# Tuning an antibody Fv against a HAD family hydrolase

A tyrosine near the C-terminus is the landmark of this site on a HAD family hydrolase from Burkholderiaceae. It sits on a helix rich in charged residues, beside a short strand and a proline-rich loop.

Target sequence: MSIKGILFDAYGTLCDIRDKRRPFAKLVQASPDRQRARDLVMTRPFDLREAAREFDVDGVDLDVLEDDLAAELASIELFEEVSEVLKHLRAGGLRLGVVSNLAQPYAEPLLRLLPFDLDAYAWSFSVGSLKPDSAIFTAALDMLDLSPDEILMVGDTFDADYEGARKSGMHALHLDREGVSERPVPTIMTLRKLTDYAPG

Starting Fv: VH: QVQLQESGPGLVKPSQTLSLTCSFSGFSLPISKLDAGWIRQPSGKGLEWLAYIDLDDYTSYNPSLKSRLTISKDTSKNQVSLKITSVTAADTAVYFCARVKVTSIDYWGQGTLVTVSS VL: DIQMTQSTSSLSASVGDRVTITCRASQRIEHFLAWYQQKPGKAVKLLIYYASNLQSGVPSRFSGSGSGTDYTLTISSLQQEDFATYFCQQAFIFPRTFGQGTKLEIK

Computed backbone of the complex, before any changes:
């Protein structure tokens, strides 16, 4: 009936990588079994070297990839409205969480940038499941201790975030920061619009 | 005290361009941080959505009228404007400006009557 | 475009009555439904947003319900000031479209 919690995607929604080097993508591309590497890189809690060992990667300079990772992680910034919006939503009594498909090293930099500790973090590498699969959304629901019809999911990836949340019985808004797509669904261009869902 | 105030010509001749302006006052945020829209109501008839402009200047128009409509902001005057080209008697209506939210329209102006007549 | 239908254009009722006004969308609108009150000479007033949320300052005798394509505004005990025209509106996609209105008159 009424919205009591909001789930966010992380990268592209709350924060952005300003210096993209794509070290995990390079590792996957260098893997003998690329499909296995793609399946595991975001569903297991690997750092870069652990992933390299698990995927049997030869012929790349792991020190270079580690430097790329360090540069990427140092470049992560929140979108300009995020801190203010999160504080407003929390002050309105909403429970807040993250549902994200990501490799393990990307979780901690986001946590350091947030203005306060959220109520839930459903990381794909921790849950072992990716959006839009139901398991990762179920994990987030359990952490928030809310039913699906009390939660609004917001993210910038239509199939993973919007469709995934709708299939799991949650409310959803699509985020299109560039305003370039046509969608037959409710769409916002900035998280500032989420105050429309907060009580008074 | 929040107020939206429409201003328009009252009478417009067919084939001319109708220009409307709406002043926003009493909001805690300027028009550059708000979403706005225009709605009209012909006499004795229902409400018709015309145009929308958001805080990032994204615009959306009623498809049946799109080629004739232009919505814009003037942030220095805290105003939103609507133009309708090539008007006919069918454009005779009360015109409302609005503060638009994702889920609703929470503030409406009182409306301004525009009559299209030769 | 999403068509919004209010099947009843006019209703007569007495002070103290319970009144329901219905609204149907031509497709699912996922709770993106608002209700408005219009009186002559007055600005249009938002009553209900997101199907069931009461707007600040609106009396608790007003309530909204529904899902999917079918939505209802209820006034639990009519007051003299409630005689007006009531519109529904979908806020799911643009253009946002309105029902044709239901005029509530004194019996």
């Amino acid at each position: 009936m009424s919205i009591k919690g909001i789930l966010f995607d992380a990268y592209g929604t709350l924060c952005d990588i300003r210096d993209k080097r794509r070290p995990f993508a390079k590792l996957v591309q260098a893997s003998p079994d690329r499909q296995r590497a793609r399946d595991l890189v975001m569903t297991r809690p690997f750092d870069l070297r652990e992933a390299a060992r698990e995927f049997d990667v030869d012929g790349v300079d792991l020190d270079v990839l580690e430097d790329d990772l360090a540069a990427e992680l140092a470049s992560i910034e929140l979108f300009e409205e995020v801190s203010e919006v999160l504080k407003h939503l929390r002050a309105g009594g909403l429970r807040l969480g993250v549902v994200s498909n990501l490799a393990q090293p990307y979780a901690e930099p986001l946590l350091r940038l947030l203005p306060f500790d959220l109520d839930a973090y459903a990381w794909s590498f921790s849950v072992g499941s990716l959006k839009p699969d139901s398991a990762i959304f179920t994990a987030a629901l359990d952490m928030l201790d809310l039913s699906p019809d009390e939660i609004l999911m917001v993210g910038d990836t239509f199939d993973a975030d919007y469709e995934g949340a709708r299939k799991s019985g949650m409310h959803a808004l699509h985020l299109d920061r560039e305003g370039v797509s046509e969608r037959p669904v409710p769409t916002i261009m900035t998280l500032r619009k989420l105050t429309d869902y907060a009580p008074g | 005290q929040v107020q939206l105030q429409e201003s328009g010509p009252g009478l417009v001749k067919p084939s001319q361009t109708l220009s409307l302006t709406c002043s926003f006052s009493g909001f805690s945020l300027p028009i550059s941080k708000l979403d706005a829209g225009w709605i009209r109501q012909p006499s004795g008839k229902g409400l018709e959505w015309l145009a929308y402009i958001d805080l990032d200047d994204y615009t959306s128009y009623n498809p049946s009228l799109k080629s004739r409509l232009t919505i814009s902001k003037d942030t220095s005057k805290n105003q939103v404007s609507l133009k309708i080209t090539s008007v006919t008697a069918a454009d005779t209506a009360v015109y409302f400006c609005a503060r638009v939210k994702v889920t609703s329209i929470d503030y409406w102006g009182q409306g301004t009557l525009v009559t299209v007549s030769s | 475009d999403i068509q919004m239908t209010q099947s009843t254009s006019s209703l007569s009722a007495s002070v103290g009555d319970r009144v329901t006004i219905t609204c149907r969308a031509s497709q699912r609108i996922e709770h993106f439904l608002a209700w408005y009150q219009q009186k002559p000479g007055k600005a249009v007033k938002l009553l209900i947003y997101y199907a069931s949320n009461l707007q600040s300052g609106v009396p608790s005798r007003f309530s909204g319900s529904g899902s999917g394509t079918d939505y209802t505004l209820t006034i639990s005990s009519l007051q003299q000031e409630d005689f007006a025209t009531y519109f529904c509106q979908q806020a799911f996609i643009f253009p946002r479209t309105f029902g044709q209105g239901t005029k509530l008159e004194i019996k």

All structures and binding effects here were computed, not measured. Binder residues carry HC or LC for the heavy or light chain, and unprefixed residues belong to the target. Numbering runs sequentially along each chain rather than by an antibody scheme. Each candidate was made from and compared with the parent, meaning the best design at that point.

## The light chain over the proline-rich loop

LC F32->I, in CDR-L1, gave a large predicted loss. The phenylalanine had rested against L173 on the strand, P186 on the loop and Y197 on the helix. With isoleucine, the Fv could not be placed reliably on the target. A branched aliphatic side chain probably could not span those three surfaces as a flat ring did.

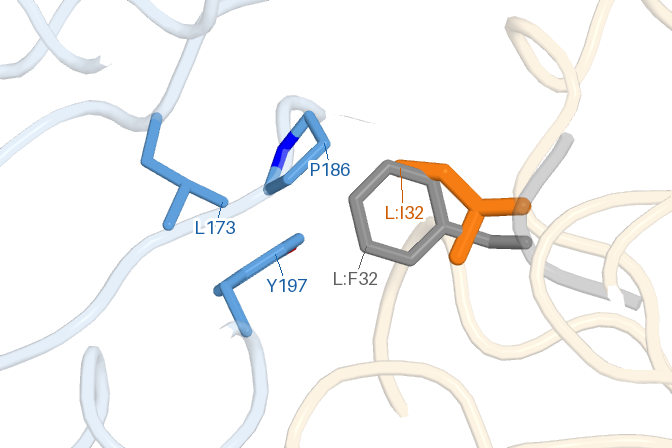
LC F32->I is shown with the old side chain in gray, the new one in orange, and target L173, P186 and Y197 in blue. Dashes in these pictures mark polar contacts in a single prediction; only those that persist from model to model count as bonds in the text.

LC F92->N, in CDR-L3, was predicted to bind far worse. The original ring had covered V185 and P186, and no dependable complex emerged without it. These loop side chains are nonpolar, so a small amide was likely a poor substitute for a broad hydrophobic face.

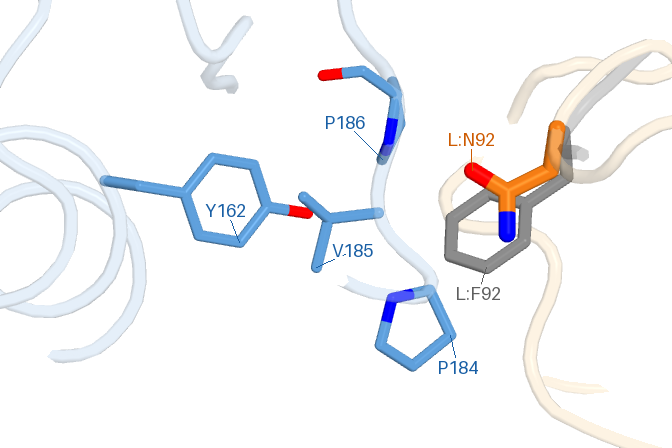
LC F92->N appears beside target Y162, P184, V185 and P186.

With LC F32->V, the predicted loss was large. The contacts with L173, P186 and Y197 gave way to an uncertain binding mode. Valine is hydrophobic but even shorter than isoleucine, which suggested that greasiness alone was insufficient here.

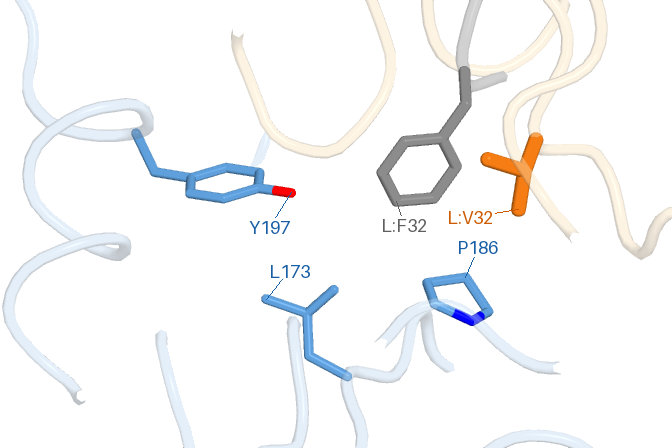
LC F32->V is drawn with target L173, P186 and Y197.

## Around the C-terminal helix

The framework change LC Y49->R produced a large predicted loss. The tyrosine had only grazed D196 and A198, yet the arginine version had no trustworthy docking arrangement. Such light contacts did not explain so big an effect.

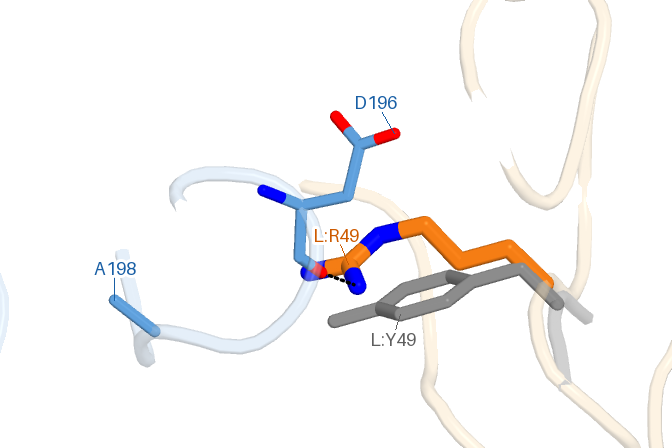
LC Y49->R is shown near target D196 and A198.

HC Y52->L, in CDR-H2, was predicted to bind worse. The tyrosine had hydrogen-bonded to K193, a helix lysine also held by salt bridges from HC D35 and HC D54. The leucine complex was too uncertain to read, but that side chain cannot form a hydrogen bond, a plausible reason for the loss. The starting design remained the parent.

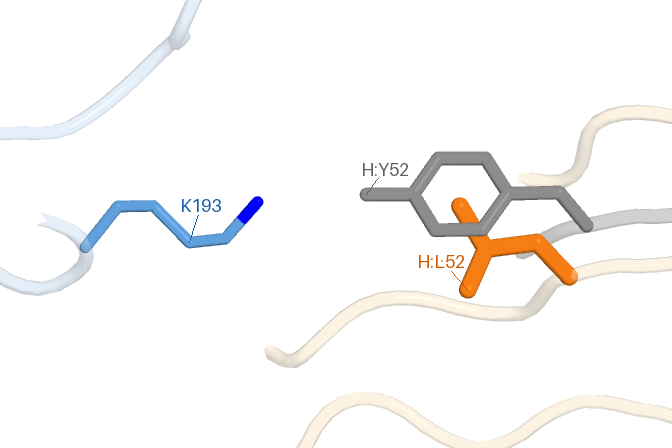
HC Y52->L appears next to target K193.

## The rim and neighboring binder positions

LC E30->D, in CDR-L1, brought a predicted gain. Both acids lay against the helix residue R166 and formed a salt bridge with it, so the contacts alone did not account for the difference. Aspartate is one methylene shorter and may have given up less flexibility to make the same pairing. This candidate became the parent.

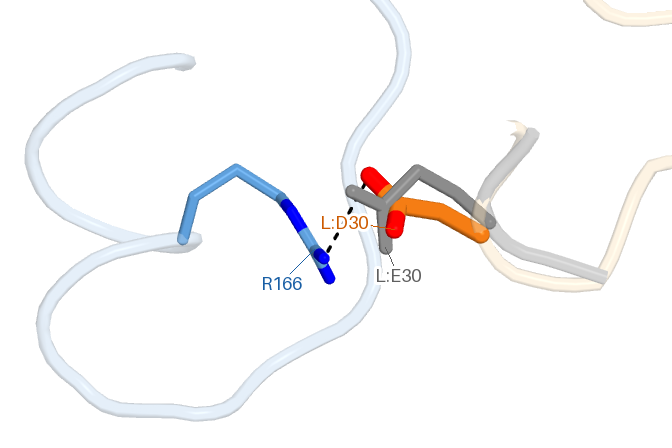
LC E30->D is drawn with target R166.

HC I31->L, in CDR-H1, left predicted binding essentially unchanged. Neither isomer made lasting contact with the target, consistent with a conservative swap outside the contact surface. The parent kept its isoleucine.

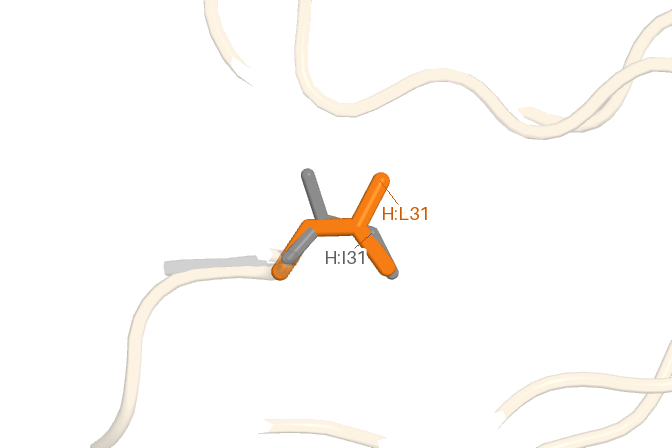
HC I31->L is shown with no target residue close enough to draw.

For LC A91->S, in CDR-L3, the result was a predicted loss, and the change was dropped. Neither residue consistently touched the target, so the contacts offered no explanation. The added hydroxyl might have disturbed the loop that presents LC F92.

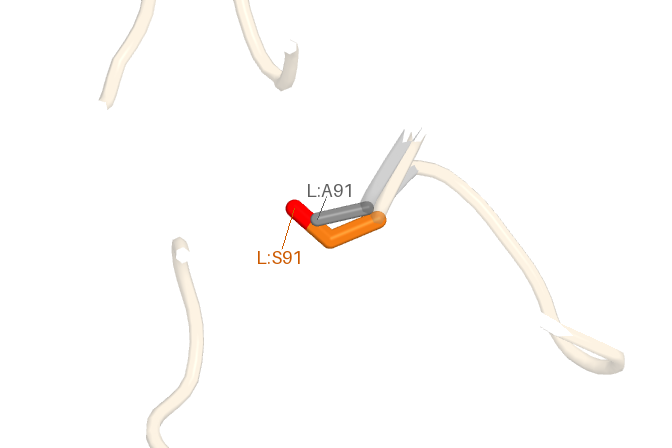
LC A91->S appears without any target residue in drawing range.

## Where the strand meets the helix

LC F32->Y was predicted to bind better. In the parent, the phenylalanine lay against L173 and P186. Tyrosine kept P186, exchanged L173 for packing against Y197, and hydrogen-bonded to Y197 as well. Elsewhere, HC T103 in CDR-H3 gained a hydrogen bond to the backbone of D196.

Unlike isoleucine or valine, tyrosine preserved the six-membered ring, and its hydroxyl found a partner. That combination probably added a directional anchor while retaining the fit. The change was carried forward alongside LC D30.

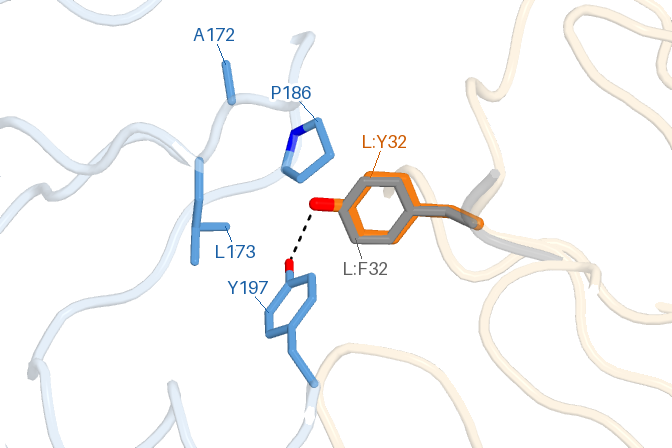
LC F32->Y is shown among target A172, L173, P186 and Y197.

LC Y49->R, made this time on the updated parent, gave a predicted loss. The tyrosine had brushed D196, A198 and P199. Arginine instead formed salt bridges with D142 and D145, with the Fv docked differently. Those bridges therefore belonged to another binding mode and were no simple addition to the existing interface. Taken together, the two arginine candidates suggested that this framework tyrosine helped maintain the original arrangement, and it stayed.

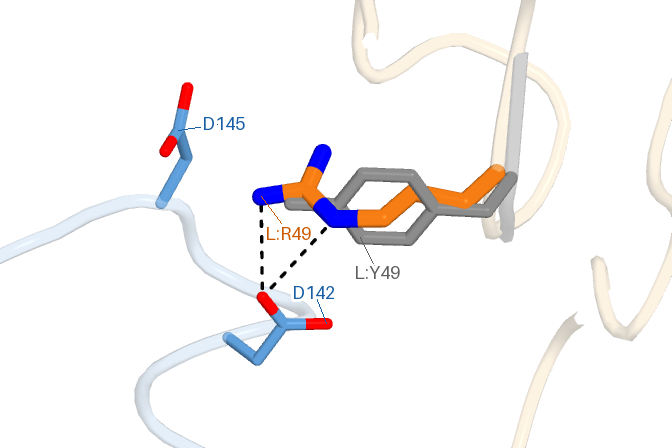
LC Y49->R is shown with target D142 and D145, with the old binder laid onto the new pose.

## Across the helix face and its flanks

HC L55->W / LC D30->W was predicted to bind far worse and was discarded. The CDR-H2 leucine had leaned on T190 and K193, while the CDR-L1 aspartate had paired with R166. With both tryptophans present, the model settled on no reliable complex. Removing the acid ruled out its salt bridge, and either bulky indole may have crowded the interface, but the two effects could not be separated.

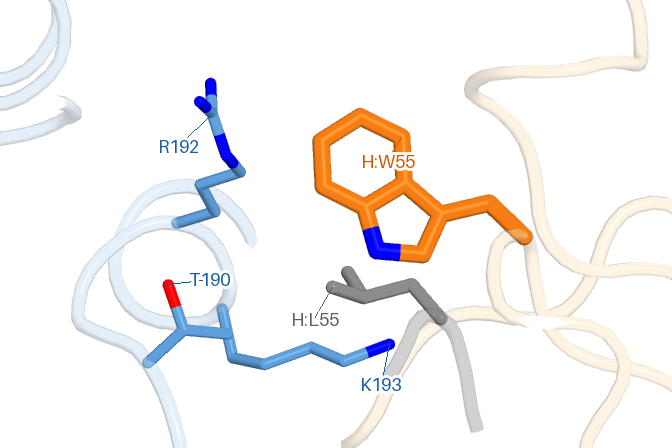
HC L55->W is drawn with target T190, R192 and K193.

A large predicted loss followed HC V102->I / LC Y32->W. In CDR-H3, isoleucine reproduced the valine's packing against K193, D196 and Y197, along with its backbone hydrogen bond to D196. The tryptophan touched L173 and P186 but lost the tyrosine's packing and hydrogen bond with Y197. HC L55 also left T190, HC T103 lost its bond to the D196 backbone, and HC K33 no longer sat near the like-charged R192.

The contacts made the larger ring the likelier suspect, although neither change was tested alone and the isoleucine's extra methyl could also have shifted the fit. Neither was kept.

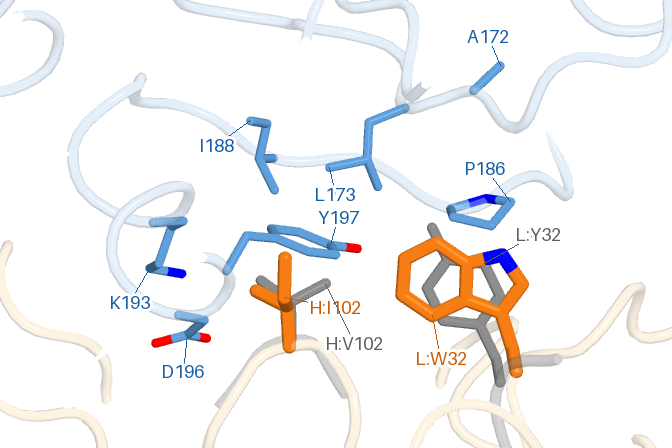
HC V102->I / LC Y32->W appears with target residues including L173, P186, K193, D196 and Y197.

## The light chain along the strand and loop

LC H31->N, in CDR-L1, was predicted to bind worse. Histidine had rested against H171 on the strand, whereas asparagine hardly reached it. An amide can mimic some of histidine's hydrogen bonding but offers less surface, so the ring's packing was probably what mattered. The histidine stayed.

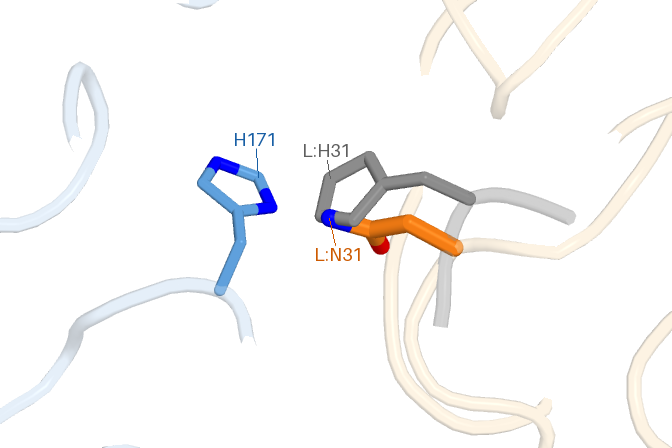
LC H31->N is shown beside target H171.

LC Y32->P led to a large predicted loss and was not retained. Proline made no persistent target contact, giving up the packing on P186 and Y197 and the hydrogen bond to Y197. The HC L55 contact with T190 and the HC T103 bond to the D196 backbone also disappeared. LC R28 was no longer close to R166, but any relief of repulsion evidently did not compensate. Besides lacking an aromatic ring, proline restricts the backbone and may have reshaped CDR-L1.

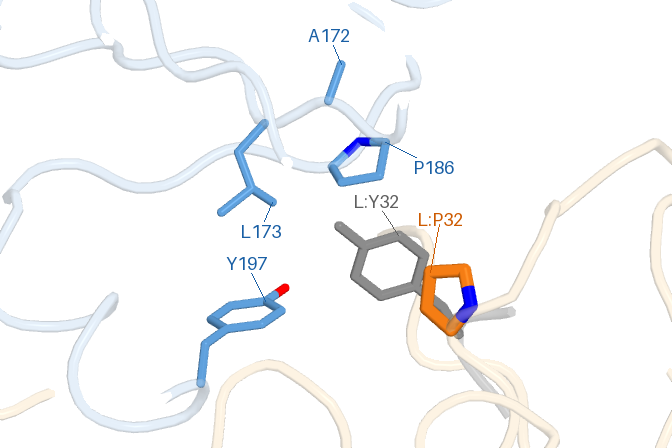
LC Y32->P is drawn among target A172, L173, P186 and Y197.

The candidate with LC Y49->I / LC F92->E was predicted to bind far worse, leaving the parent in place. The tyrosine had skimmed D196, A198 and P199, and the phenylalanine had covered V185 and P186. No credible placement was found for the new pair. A carboxylate facing a nonpolar loop would be costly to strip of water, which fitted the earlier asparagine result. However, both positions had already been sensitive on their own, so either could have contributed.

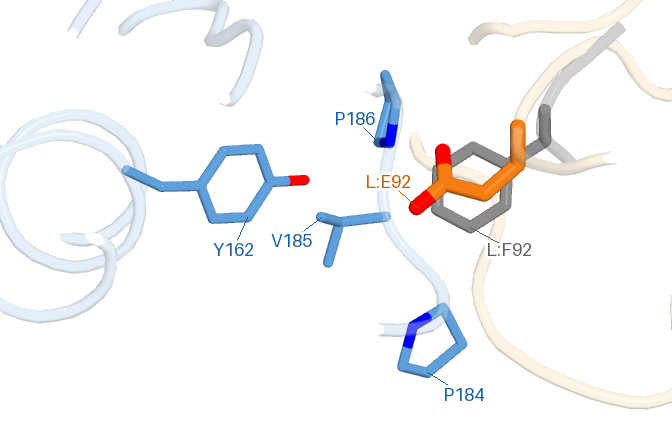
LC F92->E appears with target Y162, P184, V185 and P186.

## CDR-H1 and the basic end of the helix

HC P30->S / HC K33->S yielded a predicted gain and was carried forward. HC position 30 had no sustained target contact as either proline or serine. HC K33 had placed its positive charge near R192, whereas the serine replacing it nestled against K193. Meanwhile, HC L55 lost its contacts with T190 and K193.

Removing a lysine from beside two basic target residues plausibly eased repulsion. Replacing the proline could also have let the loop settle differently, so the credit belonged to the pair.

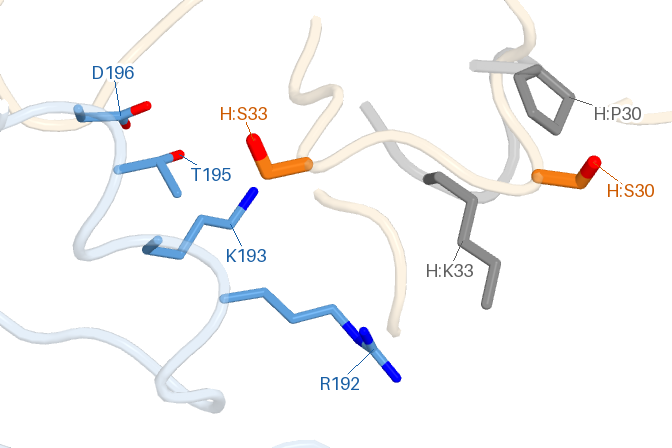
HC P30->S / HC K33->S is shown with target R192, K193, T195 and D196, with the old binder laid onto the new pose.

## The whole interface

The best design overall combined HC P30->S / HC K33->S / LC E30->D / LC F32->Y and was predicted to bind far better than the start, with a confidently modelled interface.

Final Fv: VH: QVQLQESGPGLVKPSQTLSLTCSFSGFSLSISSLDAGWIRQPSGKGLEWLAYIDLDDYTSYNPSLKSRLTISKDTSKNQVSLKITSVTAADTAVYFCARVKVTSIDYWGQGTLVTVSS VL: DIQMTQSTSSLSASVGDRVTITCRASQRIDHYLAWYQQKPGKAVKLLIYYASNLQSGVPSRFSGSGSGTDYTLTISSLQQEDFATYFCQQAFIFPRTFGQGTKLEIK

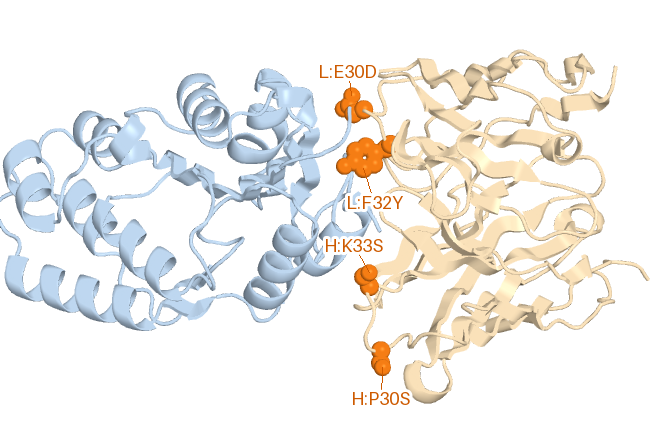
The final complex is shown with the target in pale blue, the binder in pale orange, and the side chains that differ from the start as orange spheres.

The predictions favored an aromatic light-chain surface over the target's strand, loop and Y197. Tyrosine did best at LC 32, where in the final model it packed against P186 and Y197 and hydrogen-bonded to both Y197 and the A172 backbone. Phenylalanine was preferred at LC 92 over V185 and P186, histidine at LC 31 against H171, and the shorter acid at LC 30 opposite R166. LC Y50 contacted I3, H171 and Y197, and LC I93 contacted P184 and V185, though neither was varied.

On the heavy chain, the favored design met K193 with a small neutral residue, HC S33, and an acid, HC D35, while HC K101, HC V102 and HC T103 together covered D196 and Y197. Tyrosines at HC 52 and LC 49 were also worth keeping, although neither was a prominent contact in the final model.

The predictions argued against non-aromatic residues at LC 32, polar replacements at LC 91 and LC 92, and arginine at LC 49. More tentatively, since the evidence came from paired changes, they favored avoiding added bulk at existing contacts and keeping positive charge away from R192.